# Shaping a minibinder against a deazaflavin-dependent oxidoreductase

An arginine stands out at this site, a charged residue on a strand among methionines, valines and a proline. The target is a nitroreductase family deazaflavin-dependent oxidoreductase from Actinomycetota, and the binder is a 63-residue protein with four helices.

Target sequence: MAQGLSLHPAFQRVGPAVVPKLDKTLHKVSGGRVMIGQMMLPMVMLEHTGAKSGLARRTPLATMPDGDGFWLVGSNYGRHDHPAWTANLLAHPDVAVVHHGKRQELRARLVDGAERDAIWPKLTAFWPGYAEYQKMNEPGSEHGRVLRVFRLDPRPA

Starting binder: MSEEERRIAAILEKALKDDDFLIYVAQRYGAPGGLDSEEIKKALRELSLAELYVVYLKFKASR

Modelled complex:
Amino acid sequence: MAQGLSLHPAFQRVGPAVVPKLDKTLHKVSGGRVMIGQMMLPMVMLEHTGAKSGLARRTPLATMPDGDGFWLVGSNYGRHDHPAWTANLLAHPDVAVVHHGKRQELRARLVDGAERDAIWPKLTAFWPGYAEYQKMNEPGSEHGRVLRVFRLDPRPA
Amino acid sequence: MSEEERRIAAILEKALKDDDFLIYVAQRYGAPGGLDSEEIKKALRELSLAELYVVYLKFKASR
């Protein structure tokens, strides 16, 4: 698998530096929404519809799988604004995920109130980083917003 | 561009359409909760051919 790296001297020189450069580039493109470090969370590819544009969007996301459904948390890396995909799910709740190569048609539902309070401890036990990002959005200023939590459940085809 | 570089470029164009590669990039580089696939592709396309190929080889090694 390293065959391409041995084929050109310039490729050999850039290998050690590429990880820091990609981190910096993703940070720039995201407007600072990129975490440092690798996470070992389950991932899906979310297929969703732009809230305003109506255009198809595909977003890789960490998830907590649960039965036939999935939990998604709009963490936006501690920033006070919500991730755009959360607005898309509010506007267009019929979505799909690709998980382990299988596409599933689901309906997204925003979870709030007592139901959110009930699931939040499970989500933070699953990944403590959600609690850290929620702390960054603590009440007391215009930033007093809770992270959006969505439940995705199967829908009839 | 050499014949080998053209072959690598073709491999990488296919990789940019591969959901598993894009998920790998998001997971490995800390974008699992926020970046659209087009934003991820934009960042990857800012890399040189050699740099992107190194990322791809790390992906293949990770399975």

That arginine, target R58, meets binder D19, D36 and S37 in the starting design. The binder's second helix lies across target M43, M45 and P60, the loop after it reaches target Y77, and its third and fourth helices rest against the target helix bearing K21 and L22. Nothing here was measured in a lab: the structures are computed, and each outcome reflects how a prediction rates the interface.

## The arginine strand and the flanking helices

What is the expected binding outcome of S37W?

Prediction: probably diminished binding. Binder S37, at the start of the third helix, nestles against target R58 and hydrogen bonds to its backbone. The tryptophan variant cannot be placed reliably on the target, perhaps because so large a ring holds the two backbones apart.

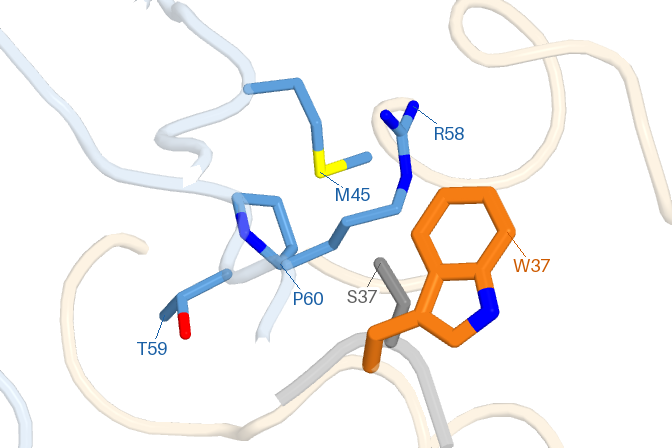
S37W beside target M45, R58, T59 and P60, with the old side chain in gray, the new one in orange and target residues in blue. These views use one predicted model apiece and draw its polar contacts as dashes; the description keeps to bonds found in a majority of the models.

Does D36N/K58Y render the binder less effective at binding the target?

Prediction: yes, less effective. Binder D36, in the loop, hydrogen bonds to the backbone of target R58, while binder K58 in the fourth helix only grazes target V19. Both lose their charge and no dependable complex emerges, so either could be responsible.

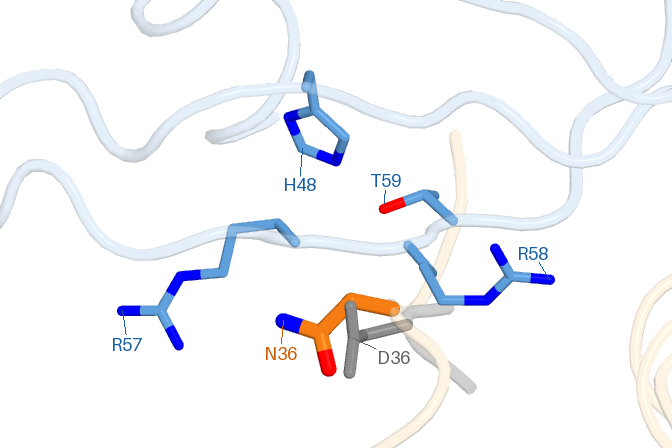
D36N with target H48, R57, R58 and T59.

Would the L57E variant bind the target better or worse than the best design so far?

Prediction: neither; about the same. Binder L57 in the fourth helix rests on target M1 and L5, whereas glutamate finds no lasting partner. Elsewhere, binder A50 gains contact with target V14, and binder E46 loses its salt bridge to target K28. Covering the target's N terminus seems dispensable. The mutation is not kept.

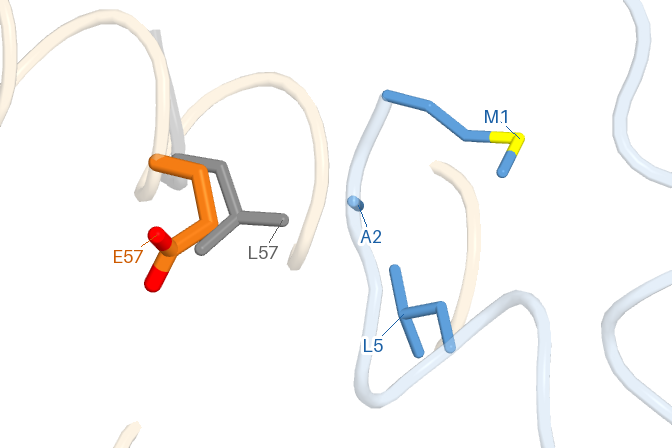
L57E with target M1, A2 and L5.

## The methionine patch and the target helix

What is the expected binding outcome of I23R/E51D/Y53F?

Prediction: probably diminished binding. Binder I23 covers target M43 and M45, binder E51 forms a salt bridge with target K21, and binder Y53 has no regular partner. The variant has no clear bound position. A charge on the greasy methionine patch is a plausible cause, though the shorter acid could also matter.

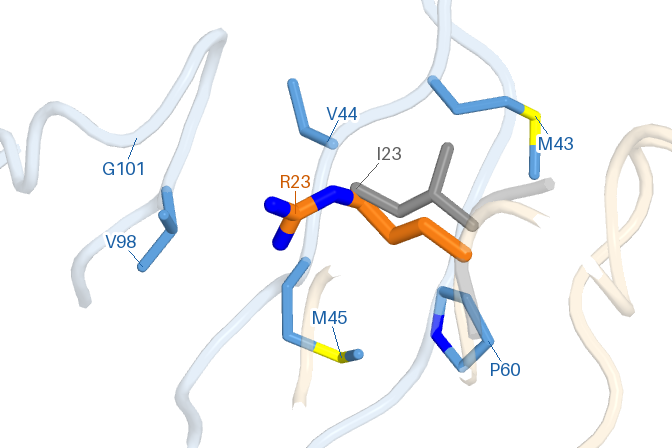
I23R with target M43, V44, M45, P60, V98 and G101.

Does I8T/Q27K/E51W make the binder less effective?

Prediction: yes, less effective. Binder I8 in the first helix touches target F11, and binder Q27 in the second hydrogen bonds to the backbone of target M39 and L41. Lysine cannot both donate and accept hydrogen bonds as glutamine does, and tryptophan cannot form a salt bridge with target K21. The modelled complex is too uncertain to separate these effects.

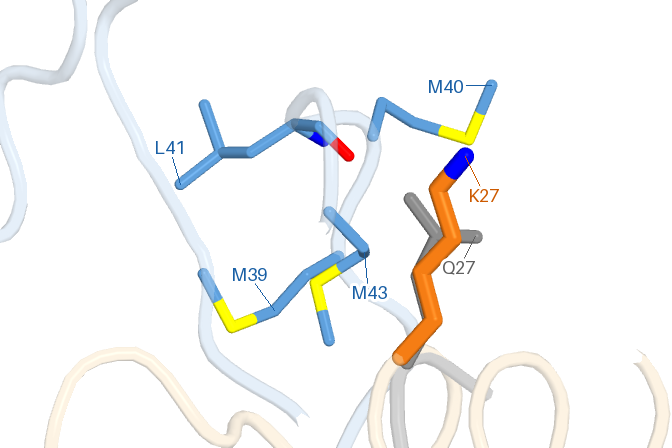
Q27K with target M39, M40, L41 and M43.

Would the Y29L variant bind better or worse than the best design so far?

Prediction: neither; about the same. Binder Y29, ending the second helix, lies against target V19, L22 and L26. Leucine keeps target L26 and reaches target Y77. Binder V25 and A43 gain nonpolar contacts, while binder Q27, P32 and L44 lose some interactions. The gains may offset the losses, and tyrosine stays.

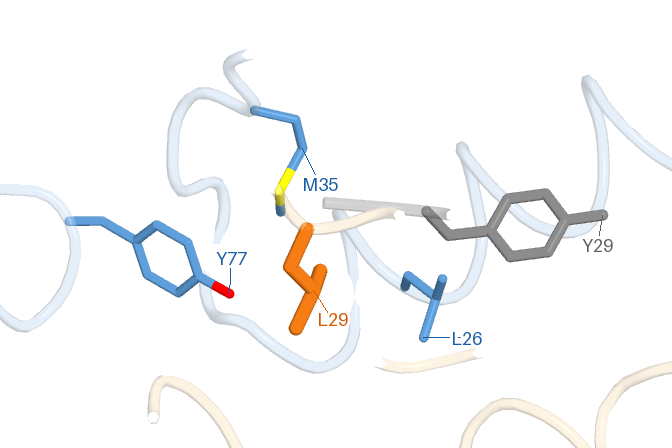
Y29L, with the old binder laid onto the new pose, beside target L26, M35 and Y77.

What is the expected binding outcome of E46W?

Prediction: probably unchanged binding. Binder E46 in the third helix touches target T25 and pairs with target K28. Tryptophan keeps the first contact and gives up the salt bridge, while binder Y53 picks up target L5. That charge pair appears to contribute little, and the mutation is set aside.

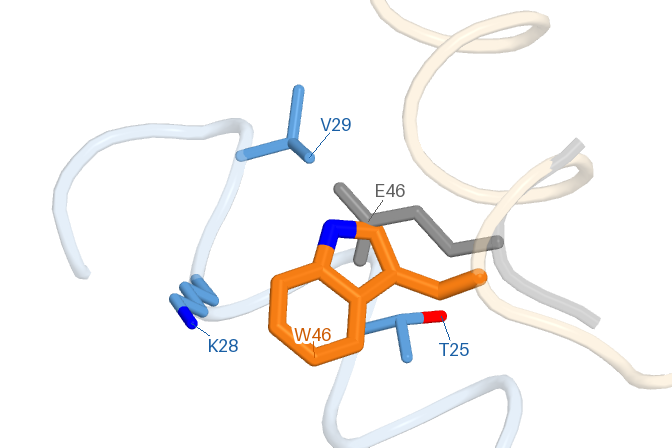
E46W with target T25, K28 and V29.

Does D19Y/D36Q/A43W render the binder less effective?

Prediction: yes, far less effective. Binder D19 in the second helix forms a salt bridge with target R58, binder D36 bonds to that arginine's backbone, and the small binder A43 fits against target T25 and L26. No credible arrangement is found for the variant. Losing the charge pair while crowding the target helix could disturb both regions at once.

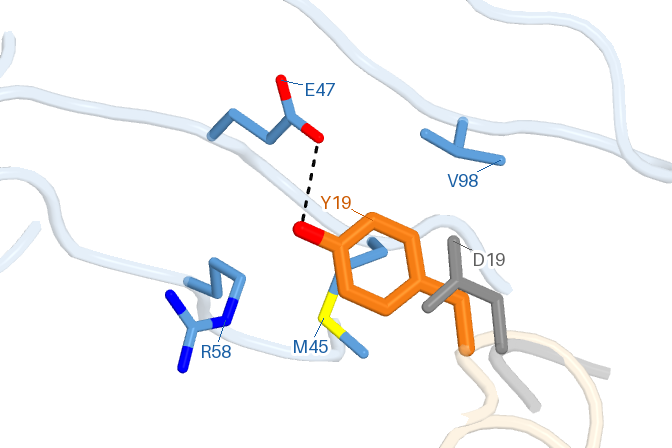
D19Y with target M45, E47, R58 and V98.

Would the E46A variant bind better or worse than the best design so far?

Prediction: neither; about the same. Alanine gives up target T25 and K28 and only brushes target K21, and binder L57 slips off target L5. With both a large and a small replacement tolerated, this side chain looks unimportant. The starting design remains the best design so far.

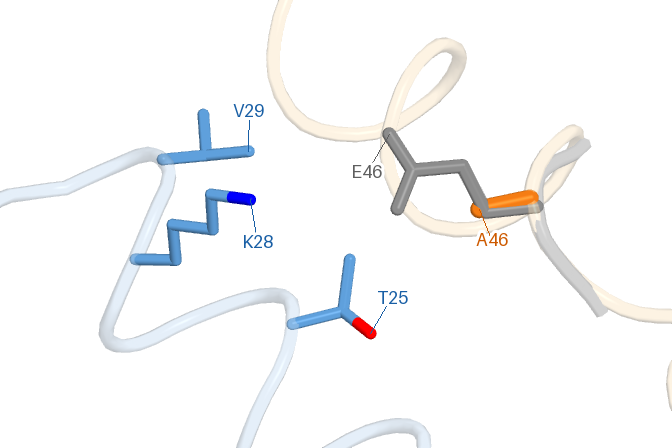
E46A with target T25, K28 and V29.

## Around target R58

What is the expected binding outcome of E5M/D36M/S37L?

Prediction: probably diminished binding. Binder E5 makes no persistent contact, but binder D36 and S37 both hydrogen bond to the backbone of target R58. With the replacements, the binder's placement becomes doubtful. Larger nonpolar groups may fit poorly where the chains approach so closely.

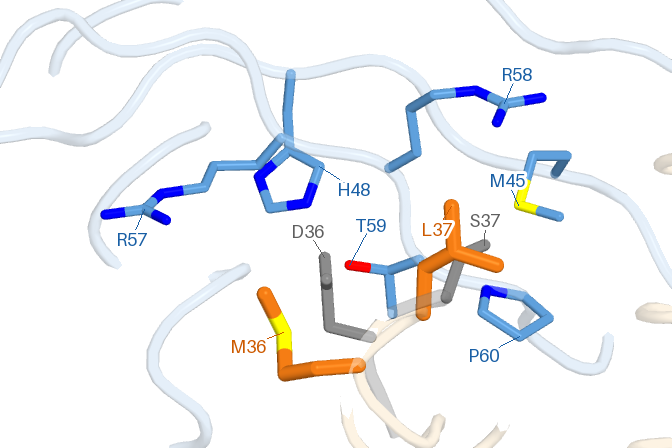
S37L and D36M with target M45, H48, R57, R58, T59 and P60.

Does D19E make the binder less effective?

Prediction: yes, less effective. Binder D19 rests on target M45 while pairing with target R58. Glutamate preserves the charge and adds one methylene, yet yields no reliable complex. This suggests that the position depends on reach as well as charge.

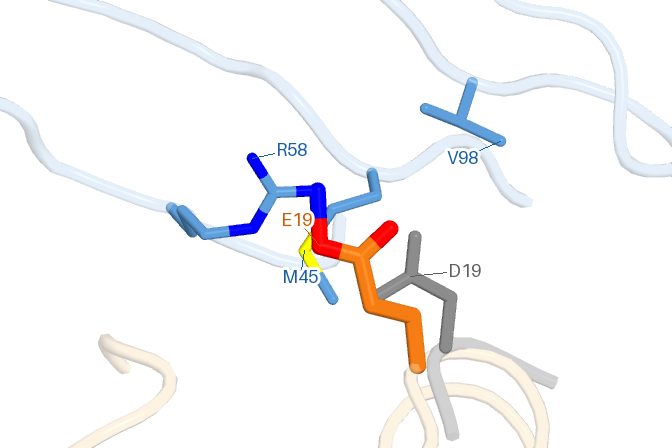
D19E with target M45, R58 and V98.

Would the S37M variant bind better or worse than the best design so far?

Prediction: worse. The close fit of binder S37 against target R58 gives way to an ill-defined complex. Flexible methionine fares like rigid tryptophan, which points to size as the likely problem.

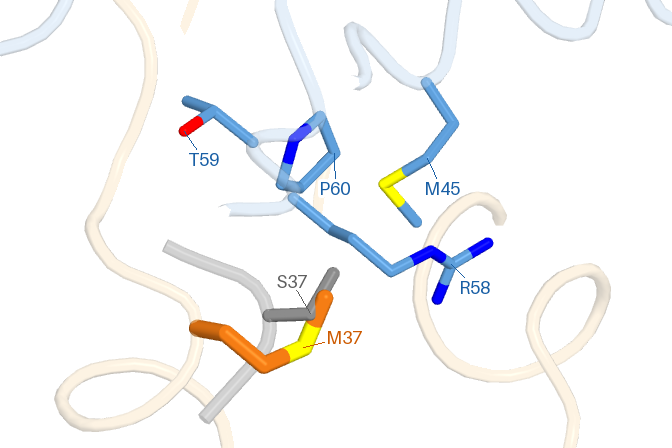
S37M with target M45, R58, T59 and P60.

## The binder's central loop and its neighbors

What is the expected binding outcome of Q27F/G33V?

Prediction: probably diminished binding. Phenylalanine lacks the amide that binder Q27 offers the target backbone around M39 and L41. The backbone of binder G33 bonds to target Y77 and W85, and branched valine may restrict the loop's shape. Either could explain why the variant finds no convincing fit.

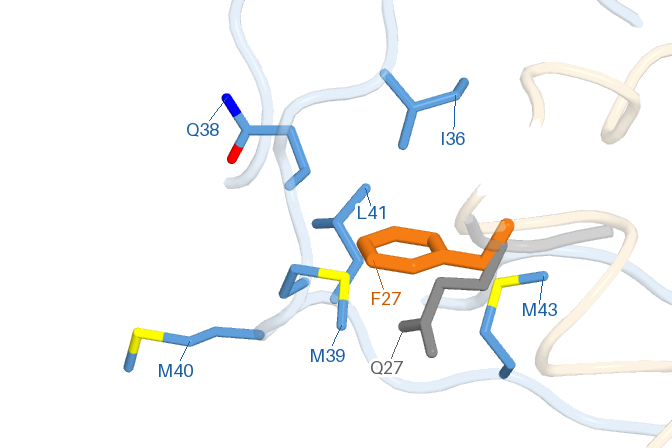
Q27F with target I36, Q38, M39, M40, L41 and M43.

Does D19M/Y29F/L35F render the binder less effective?

Prediction: yes, less effective. The mutations remove the acid facing target R58, strip the hydroxyl from binder Y29 and enlarge binder L35, a loop residue lying on target S30. The new contacts cannot be read with confidence. The lost salt bridge is a reasonable suspect, but this trial does not isolate it.

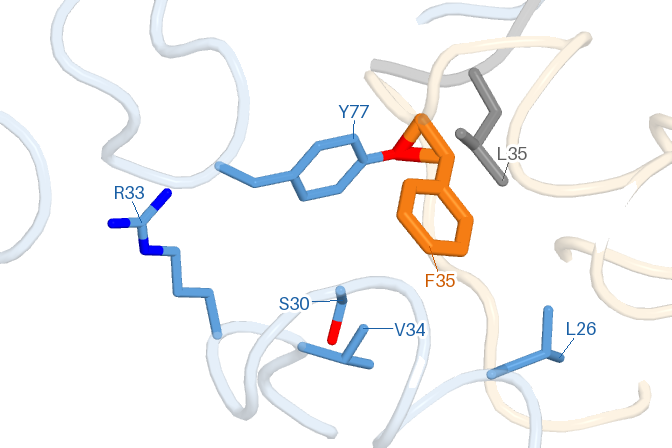
L35F with target L26, S30, R33, V34 and Y77.

Would the I23L/A31R variant bind better or worse than the best design so far?

Prediction: worse. Binder I23 sits on target M43 and M45, and the backbone of binder A31 hydrogen bonds to target Y77. The variant has no settled position. Leucine may match the methionines less well, or arginine may crowd the loop.

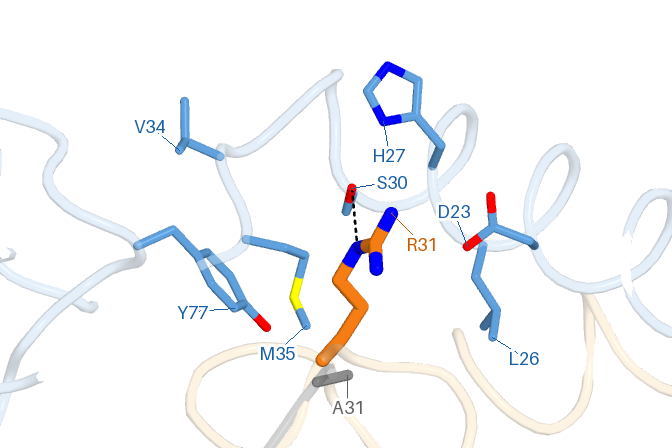
A31R with target D23, L26, H27, S30, V34, M35 and Y77.

What is the expected binding outcome of P32G/S37A?

Prediction: probably improved binding. Binder G32 retains proline's backbone bond to target A62 but sheds its contacts with target M43 and Y77. Binder A37 stays against target R58, bonded backbone to backbone, without serine's side-chain bond. Binder L57 also leaves target L5. These losses do not explain the gain, and neither mutation can be credited alone. Both are carried forward.

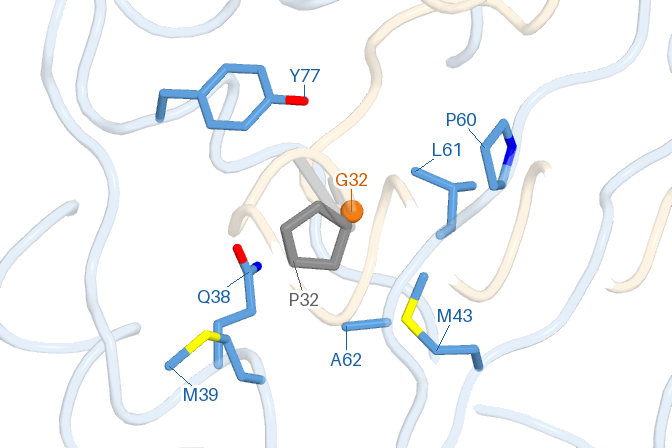
P32G with target Q38, M39, M43, P60, L61, A62 and Y77.

Does L35T make the binder less effective?

Prediction: no, far more effective. In the best design so far, binder L35 touches target V29 and bonds to target Y77 through its backbone. Threonine keeps the valine contact and bonds to the tyrosine through its side chain, so a small hydroxyl-bearing residue seems to suit this partly polar spot. Binder Y29, A37 and E46 gain contacts with target D23, M45 and K21 respectively, while binder E51 lies less closely against that lysine. L35T is kept.

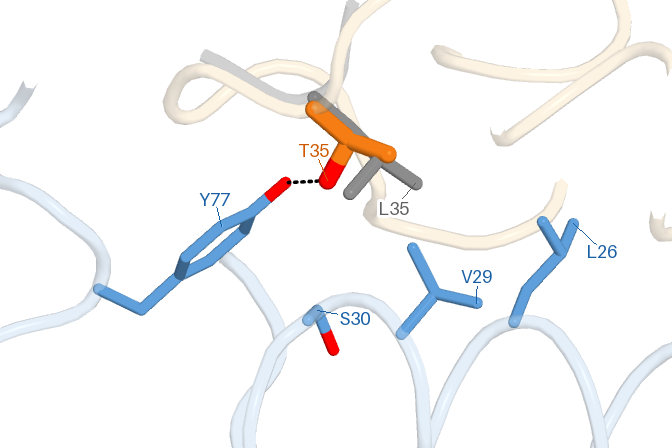
L35T with target L26, V29, S30 and Y77.

Would the I8L/L22F/E51G variant bind better or worse than the best design so far?

Prediction: worse. Binder position 8 has no stable contact before or after, and binder position 22 touches target M45 either way. Glycine loses the contact of binder E51 with target V18 and its salt bridge to target K21, and binder A37 loses target M45. Glycine may also loosen the fourth helix, or phenylalanine may crowd the methionine patch. None is kept.

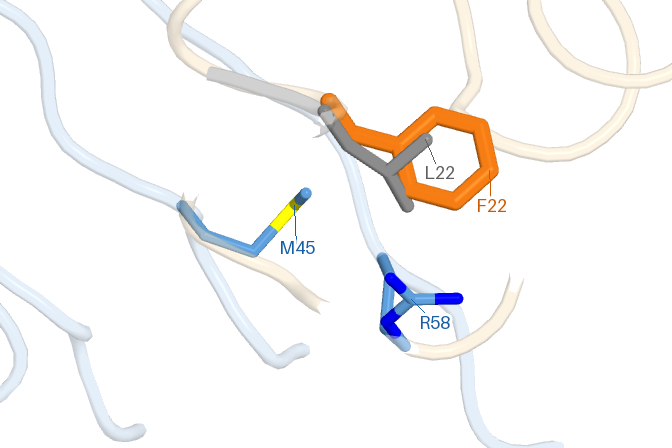
Binder L22F with target M45 and R58.

What is the expected binding outcome of K17N/G33D/D36E?

Prediction: probably improved binding. Binder G33 offers only a backbone bond to target Y77. Aspartate keeps it, fits against target M35, S75, N76 and Y77, and hydrogen bonds to target S75 and the backbone of N76 and Y77. Binder position 17 stays out of contact, and D36E trades a hydrogen bond to target T59 for glancing contacts. A carboxylate suits hydroxyl and backbone NH donors, making G33D the likeliest contributor, though it is not tested alone. All three are kept.

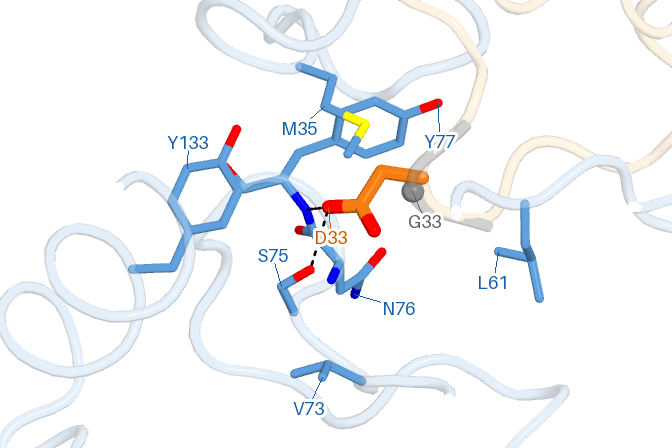
G33D with target M35, L61, V73, S75, N76, Y77 and Y133.

## The whole interface

The best design overall carries K17N/P32G/G33D/L35T/D36E/S37A. It is predicted to bind far better than the starting design, with a confidently modelled interface.

Final binder: MSEEERRIAAILEKALNDDDFLIYVAQRYGAGDGTEAEEIKKALRELSLAELYVVYLKFKASR

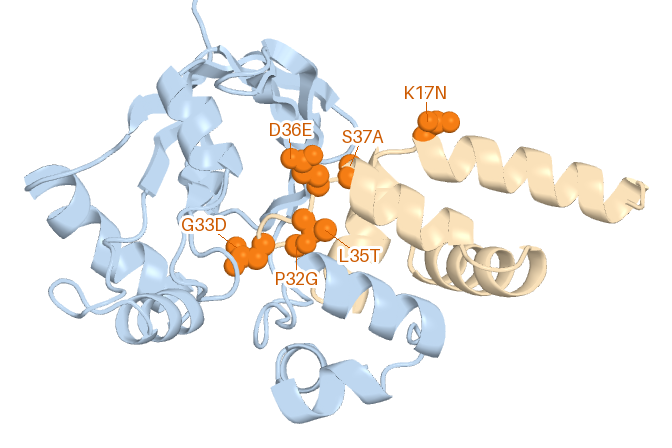
The final complex, with the target in pale blue, the binder in pale orange and side chains that differ from the start as orange spheres.

What does this target want from a binder?

The predictions favor a loop of compact residues that hydrogen bond around target Y77. Threonine at binder position 35, which ends up bonded to target S30 and Y77, has the clearest support. Glycine at 32 and aspartate at 33 are favored as parts of combined changes.

Beside target R58, they favor aspartate at binder position 19 and a small residue, alanine or serine, at 37. They also favor retaining binder I23 on the methionine patch, Q27 against the target backbone, small residues at 31 and 43, and E51, although these change only alongside other mutations. Binder positions 29, 46 and 57 tolerate the single replacements tried.

The changes to avoid, as predicted, are bulk at binder position 37 and a longer acid at 19, and more tentatively an uncharged residue at 19 or a charge on the methionine patch at 23.